# Fitting a minibinder to a Vibrio ArsR/SmtB regulator

The target was a Vibrio transcription factor of the ArsR/SmtB metalloregulator family, possibly just one domain of it: MQDIFEALSDPHRRKILDMLKHGELCSSDIASQLDITPASVTHHLNKLRSANLIIKTRKGRNIYYTVHTSLMEDVLTYMYSLIDTKGLK

The starting design was a 91-residue minibinder: SRLLEALRKAAEYSKLLAAQLARKRGKDISLEVEVEDKEDEVDVKLTFYRNGEPVVVEPLPFKKKKVKPVVASAFVLLTVLVIVEELIKQN

A model of the two together, with the target as the first chain:
Amino acid sequence: MQDIFEALSDPHRRKILDMLKHGELCSSDIASQLDITPASVTHHLNKLRSANLIIKTRKGRNIYYTVHTSLMEDVLTYMYSLIDTKGLK
Amino acid sequence: SRLLEALRKAAEYSKLLAAQLARKRGKDISLEVEVEDKEDEVDVKLTFYRNGEPVVVEPLPFKKKKVKPVVASAFVLLTVLVIVEELIKQN
């Protein structure tokens, strides 16, 4: 969880994950929507990959990024287990 | 729909998460969540209050045909966690 929190502490990385929640994108698609350099986009993508939030996949000659769905399942299960639900009962 | 049900649950849990984090730090932070079911998407709007005043509004639209419910739910909870922790640090 600490690595995920640190990866998402940057607004650009949150925006990247926000874009990827709807499907795969290549780095140029991501860069076109962020007002930062392509080198900075690559740095942010590597940070998100290191936290296992996204997966890099080669499809032919192109590289795409997707949300790591199984990690998101684990995160959701963990976060729900930490939240006190006595107020709901 | 499965997405709508998942996001309504995530919204309820997010409000509890925000309250629990704020209470542990003696801060007056609360969260209101609006979940709007539309034709092609479910729109989640997070409104964070500090000392009774709205300080952050975060819109999170989710396209029904493109997003998995588990991804949408995790994204809402992670967004809430990150924003609440930032507000706690800012005082």
């Amino acid at each position: 969880m600490q690595d995920i929190f640190e990866a998402l502490s940057d607004p650009h990385r949150r925006k990247i994950l926000d874009m990827l929640k709807h499907g795969e994108l290549c780095s140029s698609d991501i860069a076109s929507q962020l007002d930062i350099t392509p080198a900075s986009v690559t740095h942010h993508l590597n940070k998100l990959r290191s936290a296992n939030l996204i997966i890099k996949t080669r499809k032919g000659r192109n590289i795409y990024y997707t949300v790591h769905t199984s990690l998101m399942e684990d995160v959701l299960t963990y976060m729900y287990s930490l939240i006190d639900t006595k107020g709901l009962k | 729909s499965r997405l709508l049900e998942a996001l309504r649950k995530a919204a309820e849990y997010s409000k509890l998460l925000a309250a629990q984090l704020a209470r542990k730090r003696g801060k007056d932070i609360s969260l209101e969540v609006e979940v709007e079911d539309k034709e092609d998407e479910v729109d989640v709007k997070l409104t964070f209050y500090r000392n009774g005043e709205p300080v952050v509004v975060e819109p999170l639209p989710f396209k029904k045909k493109k997003v998995k419910p588990v991804v949408a739910s995790a994204f809402v909870l992670l967004t809430v966690l990150v924003i609440v922790e930032e507000l706690i640090k800012q005082n």

The binder's helix 2 lay across a hydrophobic target surface that included F5, L8, M72, L76 and M79, with R14 at one edge. Its strand 3 and the following loop met target K21 and H22, while its helix 1 rested against target Y80, I83 and L88.

All structures and binding effects described here were predicted by computer, not measured in a laboratory. Each design was made from, and compared with, the best one so far, called the parent. Substitutions always refer to the binder.

## Helix 2 and the loop before it

S73->A, in helix 2, left computed binding about the same. Serine and alanine both packed against target L76, suggesting that the hydroxyl added little. The parent kept its serine.

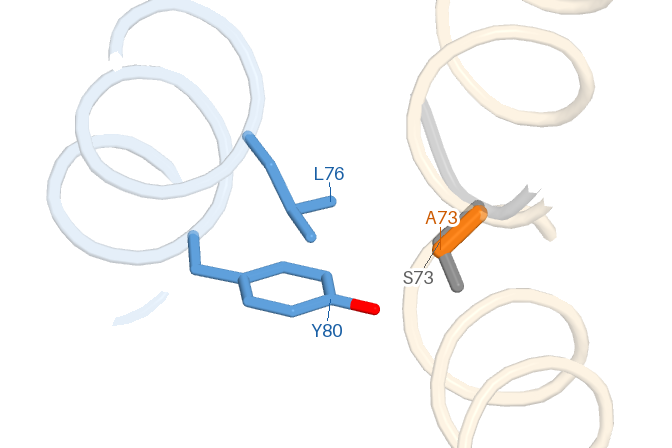
S73->A beside target L76 and Y80, with the old side chain in gray, the new one in orange and target residues in blue. Only one of the repeated predictions is pictured each time, with dashes for its possible hydrogen bonds; the text follows the consensus of the predictions, so the two can differ.

The loop substitution K66->N was computed to be unfavorable. Asparagine still lay against target H22, as lysine had, so the loss may reflect the shorter reach or the missing positive charge.

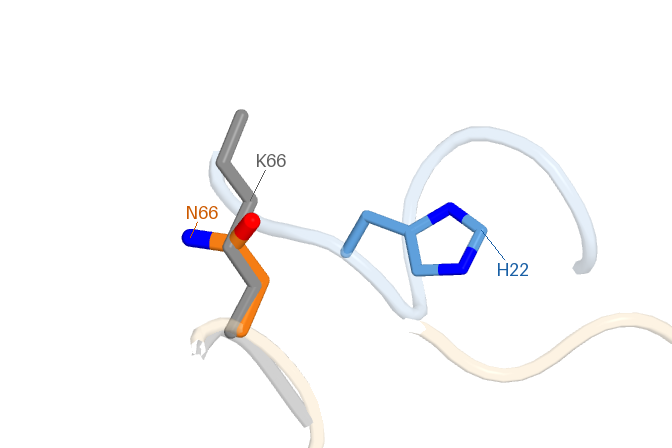
K66->N next to target H22.

With E86->L, in helix 2, the modelled interface held roughly steady. Glutamate's salt bridge to target R14 gave way to glancing contacts with target F5, S9 and R14. The bridge appeared dispensable, but leucine offered no advantage and was not kept.

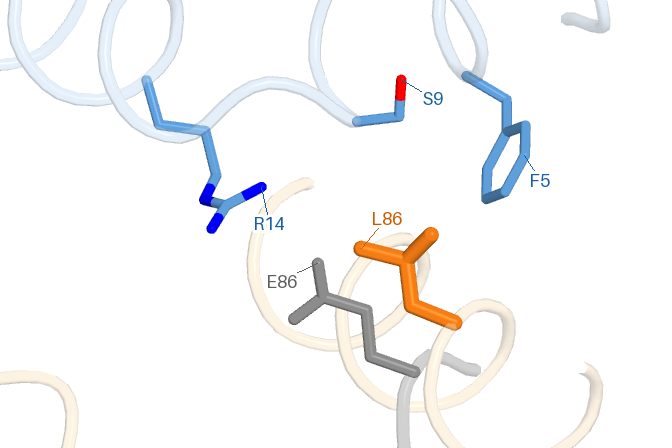
E86->L with target F5, S9 and R14.

Computed binding went down with K66->D. Aspartate reversed the charge while staying against target H22. Binder E86 also lost its salt bridge to target R14, an unlikely explanation given how little its removal had just mattered.

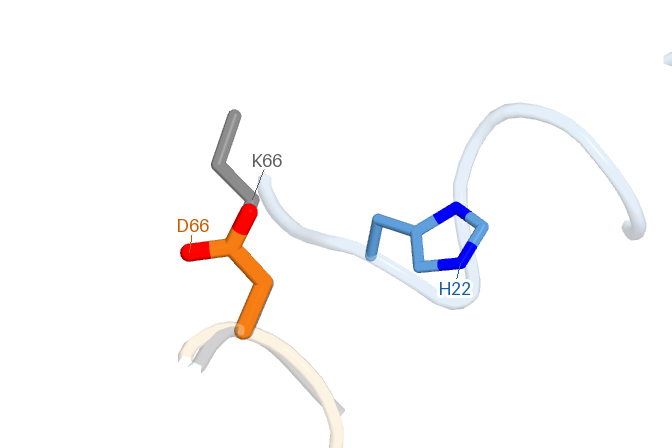
K66->D beside target H22.

The modelled interface deteriorated with K66->Y. Tyrosine also packed on target H22, so the contacts did not distinguish any of these replacements from lysine. All lacked its positive charge and long, flexible chain, either of which might have mattered. K66 stayed.

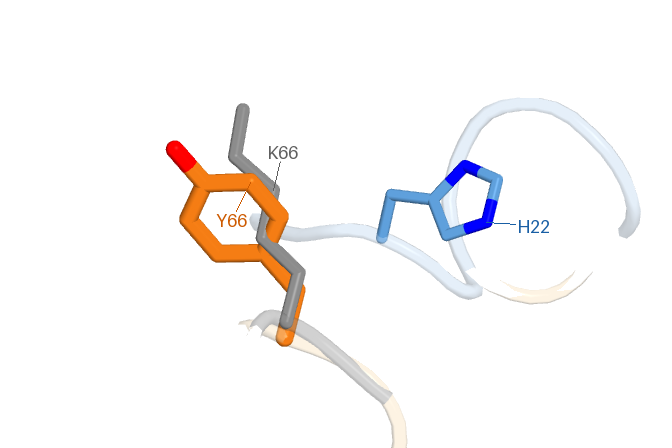
K66->Y alongside target H22.

## Strand 3 and the flanking helices

P61->R, in strand 3, was computed to be favorable. Proline's backbone had hydrogen-bonded to target K21 and H22, and arginine's kept only the bond to K21, so the contacts did not explain the gain. Removing proline's constraint may have let the strand settle better. This design became the parent.

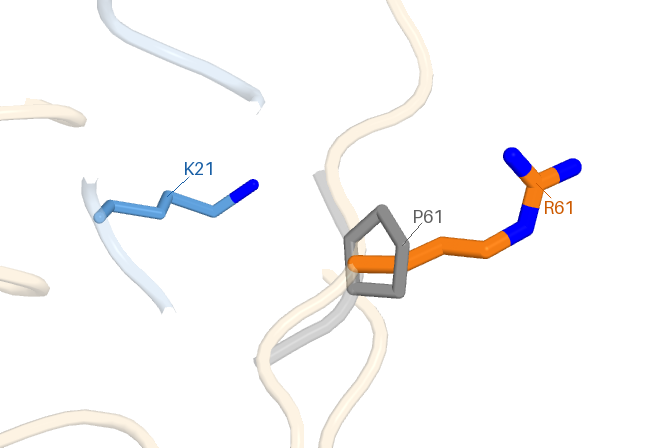
P61->R near target K21.

Pairing L17->E in helix 1 with E85->N in helix 2 sent computed binding down. Leucine had packed on target I83 and glutamate on target F5, and their replacements only grazed those partners. Along helix 1, Y13 lost target T85, L16 lost target I83, and Q20 lost its hydrogen bond to the target D84 backbone. A charge beside a hydrophobic patch may have loosened the helix, though neither substitution was tested alone. Both were dropped.

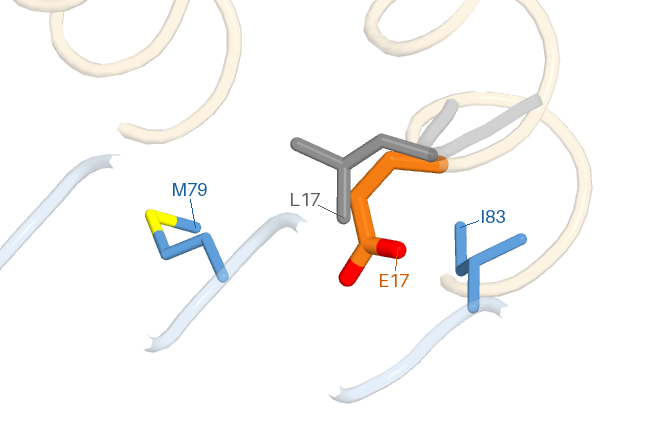
L17->E with target M79 and I83.

F62->Y, in strand 3, was computed to be strongly unfavorable. Either ring packed on target K21, but with tyrosine present, binder F75 lost its contact with that lysine. Binder L81 gained a contact with target F5, evidently too little to compensate. The added hydroxyl may have disturbed the packing around K21, and phenylalanine was retained.

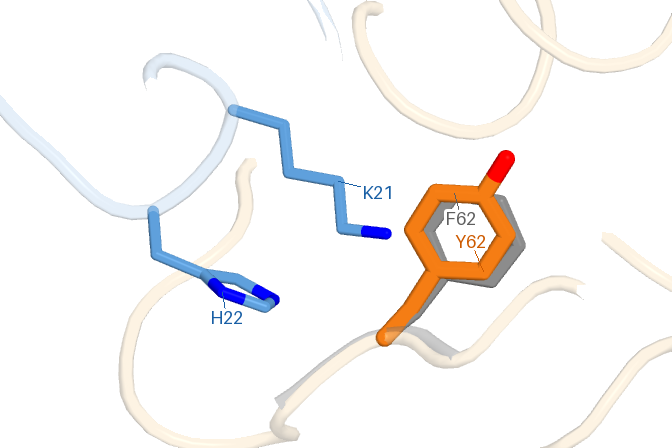
F62->Y beside target K21 and H22.

## Along helix 2 and into the loop

Computed binding went up with I83->L in the binder's helix 2. Isoleucine had made no consistent contact with the target, and leucine merely brushed target R14. So light a contact suggests an indirect benefit, perhaps because leucine fits a helix more readily than beta-branched isoleucine does. L83 was carried forward.

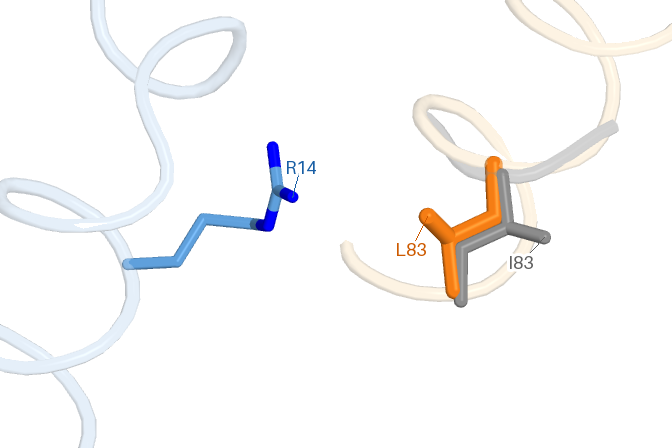
Binder I83->L near target R14.

The modelled interface deteriorated sharply when S73->T was combined with L83->A. Threonine kept serine's contact with target L76, while alanine gave up leucine's light touch on target R14. Binder A74 gained target L76, but binder K9, V67 and V71 lost target Y80, K21 and M72, respectively. Such scattered changes suggest that the binder shifted, whether from added branching at 73, lost bulk at 83, or both. The parent was unchanged.

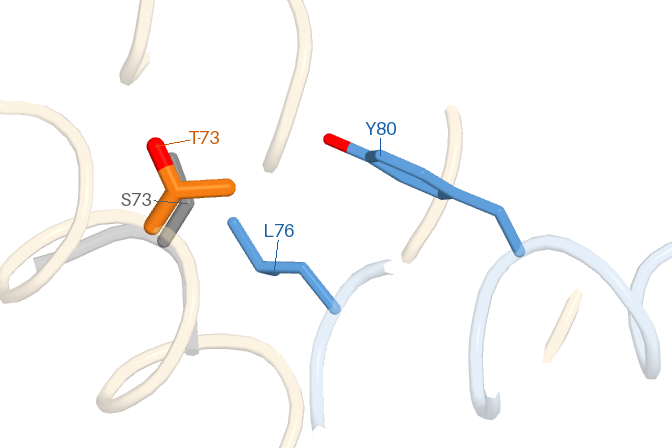
S73->T with target L76 and Y80.

V82->F, in helix 2, made little difference to computed binding. The ring kept valine's partners, target F5, L8 and R14, and also reached target S9. Binder K68 gained packing and a hydrogen bond with target T69, and binder V70 reached target L76, while binder L78 lost target I4 and binder E85 lost target F5. Gains and losses apparently balanced, and valine stayed.

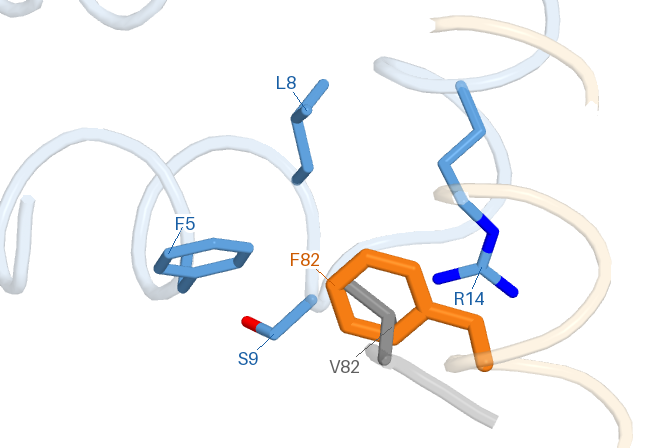
V82->F among target F5, L8, S9 and R14.

In the binder's loop, V67->N drove computed binding far down. Valine had packed on target K21 and H22. Asparagine still touched K21 and formed hydrogen bonds to its backbone and to H22, but binder K63 lost its backbone hydrogen bond to H22 and binder V71 lost K21. The new bonds seem to have been a poor trade for the arrangement that the nonpolar valine supported, and the substitution was discarded.

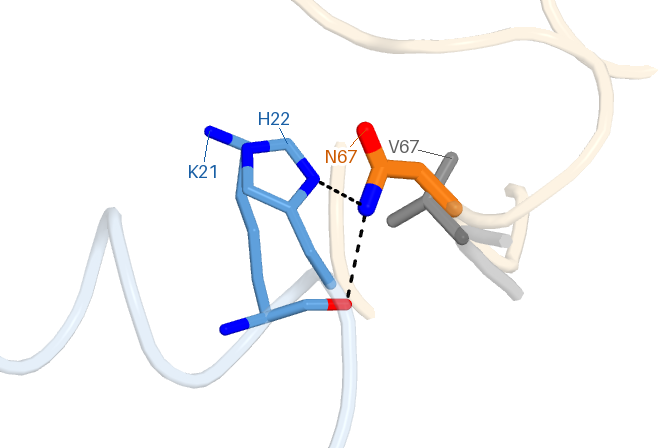
Binder V67->N beside target K21 and H22.

V82->I was computed to be about neutral. Isoleucine packed on the same target residues as valine: F5, L8 and R14. Together with the phenylalanine result, this suggested room for larger hydrophobic side chains but no reward for them. The parent again kept valine.

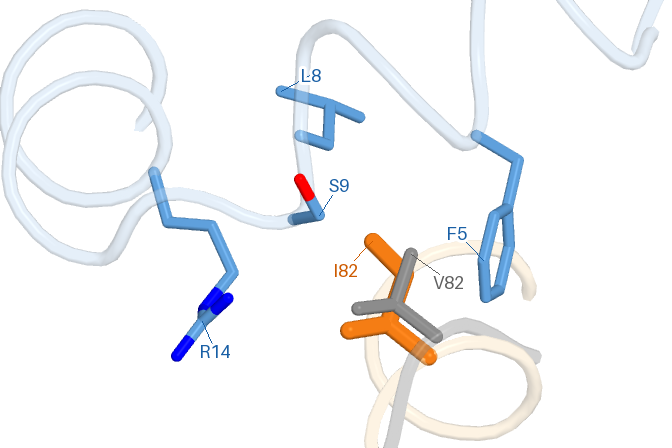
V82->I with target F5, L8, S9 and R14.

## Around target F5 and K21

The modelled interface improved with V56->R in strand 3 and L81->Y in helix 2. In the parent, L81 had packed on target M79, and tyrosine spanned both M79 and target F5. Binder L78 gained target F5 and M72, while binder V82 and E85 lost F5 and the salt bridge from E86 to target R14 disappeared.

V56 had made no lasting target contact, and arginine put a positive charge near target R14, which would ordinarily be repulsive. Better packing around F5 is therefore a plausible explanation, but the two substitutions were not separated. Both entered the parent.

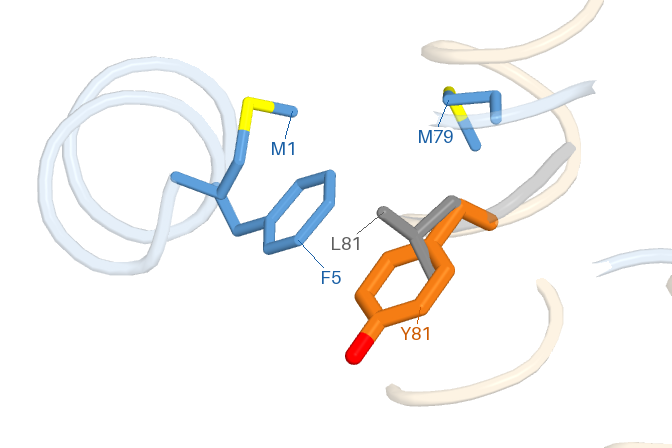
L81->Y with target M1, F5 and M79.

On this new parent, F62->Y made computed binding fall steeply. Tyrosine retained phenylalanine's contact with target K21, but binder V71 and F75 both lost that lysine, and binder L78 lost target M72. Seeing F75 lose K21 in two backgrounds strengthened the inference that the hydroxyl upset this cluster. F62 remained.

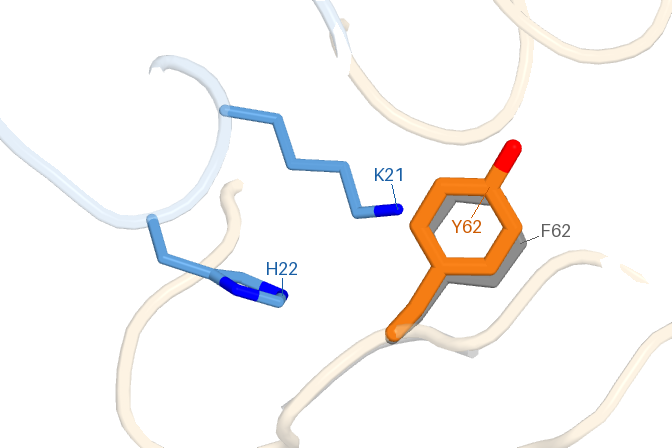
F62->Y near target K21 and H22.

## The hydrophobic faces of the helices

L16->V in helix 1, together with L83->W in helix 2, was computed to be unfavorable. The shorter valine kept target I83 and L88 but no longer reached target T85. Tryptophan, for all its size, only skimmed target R14, as leucine had. Binder L78 lost target M79, and binder R56 no longer sat close to R14. Thinner packing may have outweighed any relief of repulsion, though either substitution could have been responsible. Neither was kept.

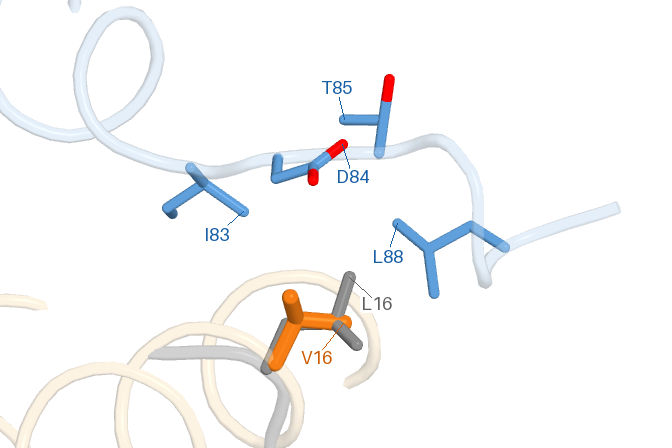
L16->V with target I83, D84, T85 and L88.

Y81->R left the modelled interface about as good as the parent's. Arginine packed on target F5 and M79 just as tyrosine had, presumably through its long hydrocarbon stem. Reach seemed to matter more here than an aromatic ring. The parent kept tyrosine.

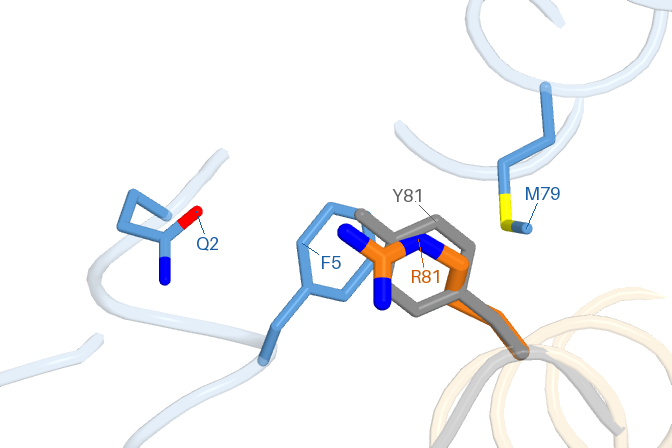
Y81->R beside target Q2, F5 and M79.

Computed binding dropped heavily with L17->I in helix 1 and L78->Q in helix 2. Isoleucine kept leucine's contact with target I83 and added target M79. L78 had nestled among target I4, F5, L8, M72, V75 and M79, whereas glutamine held on to L8 alone. A polar amide in that hydrophobic pocket is the likelier cause, although it was not tested by itself. The pair was rejected.

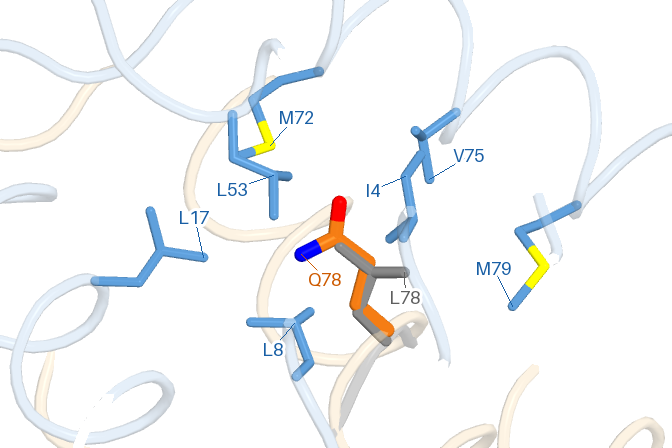
L78->Q amid target I4, L8, L17, L53, M72, V75 and M79.

## The resulting interface

The best design carried V56->R, P61->R, I83->L and L81->Y. Its computed binding was far above the starting design's, and its interface was predicted with confidence.

Its sequence was: SRLLEALRKAAEYSKLLAAQLARKRGKDISLEVEVEDKEDEVDVKLTFYRNGEPVRVEPLRFKKKKVKPVVASAFVLLTVYVLVEELIKQN

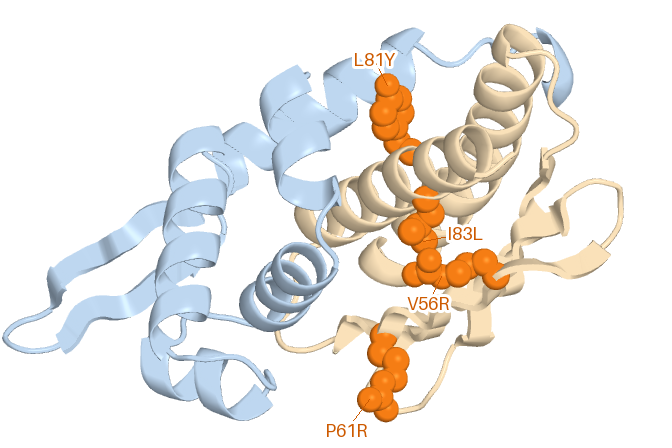
The final complex, with the target in pale blue, the binder in pale orange and side chains that differ from the start as orange spheres.

## What this target wants

The predictions favor a hydrophobic helix 2 centered on binder L78, in the pocket lined by target L8, M72 and M79. Beside it, they accommodate a long side chain at 81, tyrosine or arginine, spanning target F5 and M79, and valine, isoleucine or phenylalanine at 82. Serine and alanine both suit 73. Leucine is preferred to isoleucine at binder position 83, while the salt bridge from E86 appears optional.

Around target K21 and H22, the predictions favor phenylalanine at binder position 62, lysine at 66 and valine at 67, supported by V71 and F75, with arginine rather than proline at 61. On helix 1, they support keeping L16 and L17 against target I83, though the evidence comes from paired substitutions. R56 likewise arrived with a partner and has no demonstrated benefit of its own.

The clearest things to avoid, by these predictions, are tyrosine at 62, asparagine at 67, and asparagine, aspartate or tyrosine at 66. Polar residues at 17 or 78 are also suspect, as is pairing threonine at 73 with alanine at 83. Overall, the modelled interface favors preserving close nonpolar packing over adding hydrogen bonds at its expense.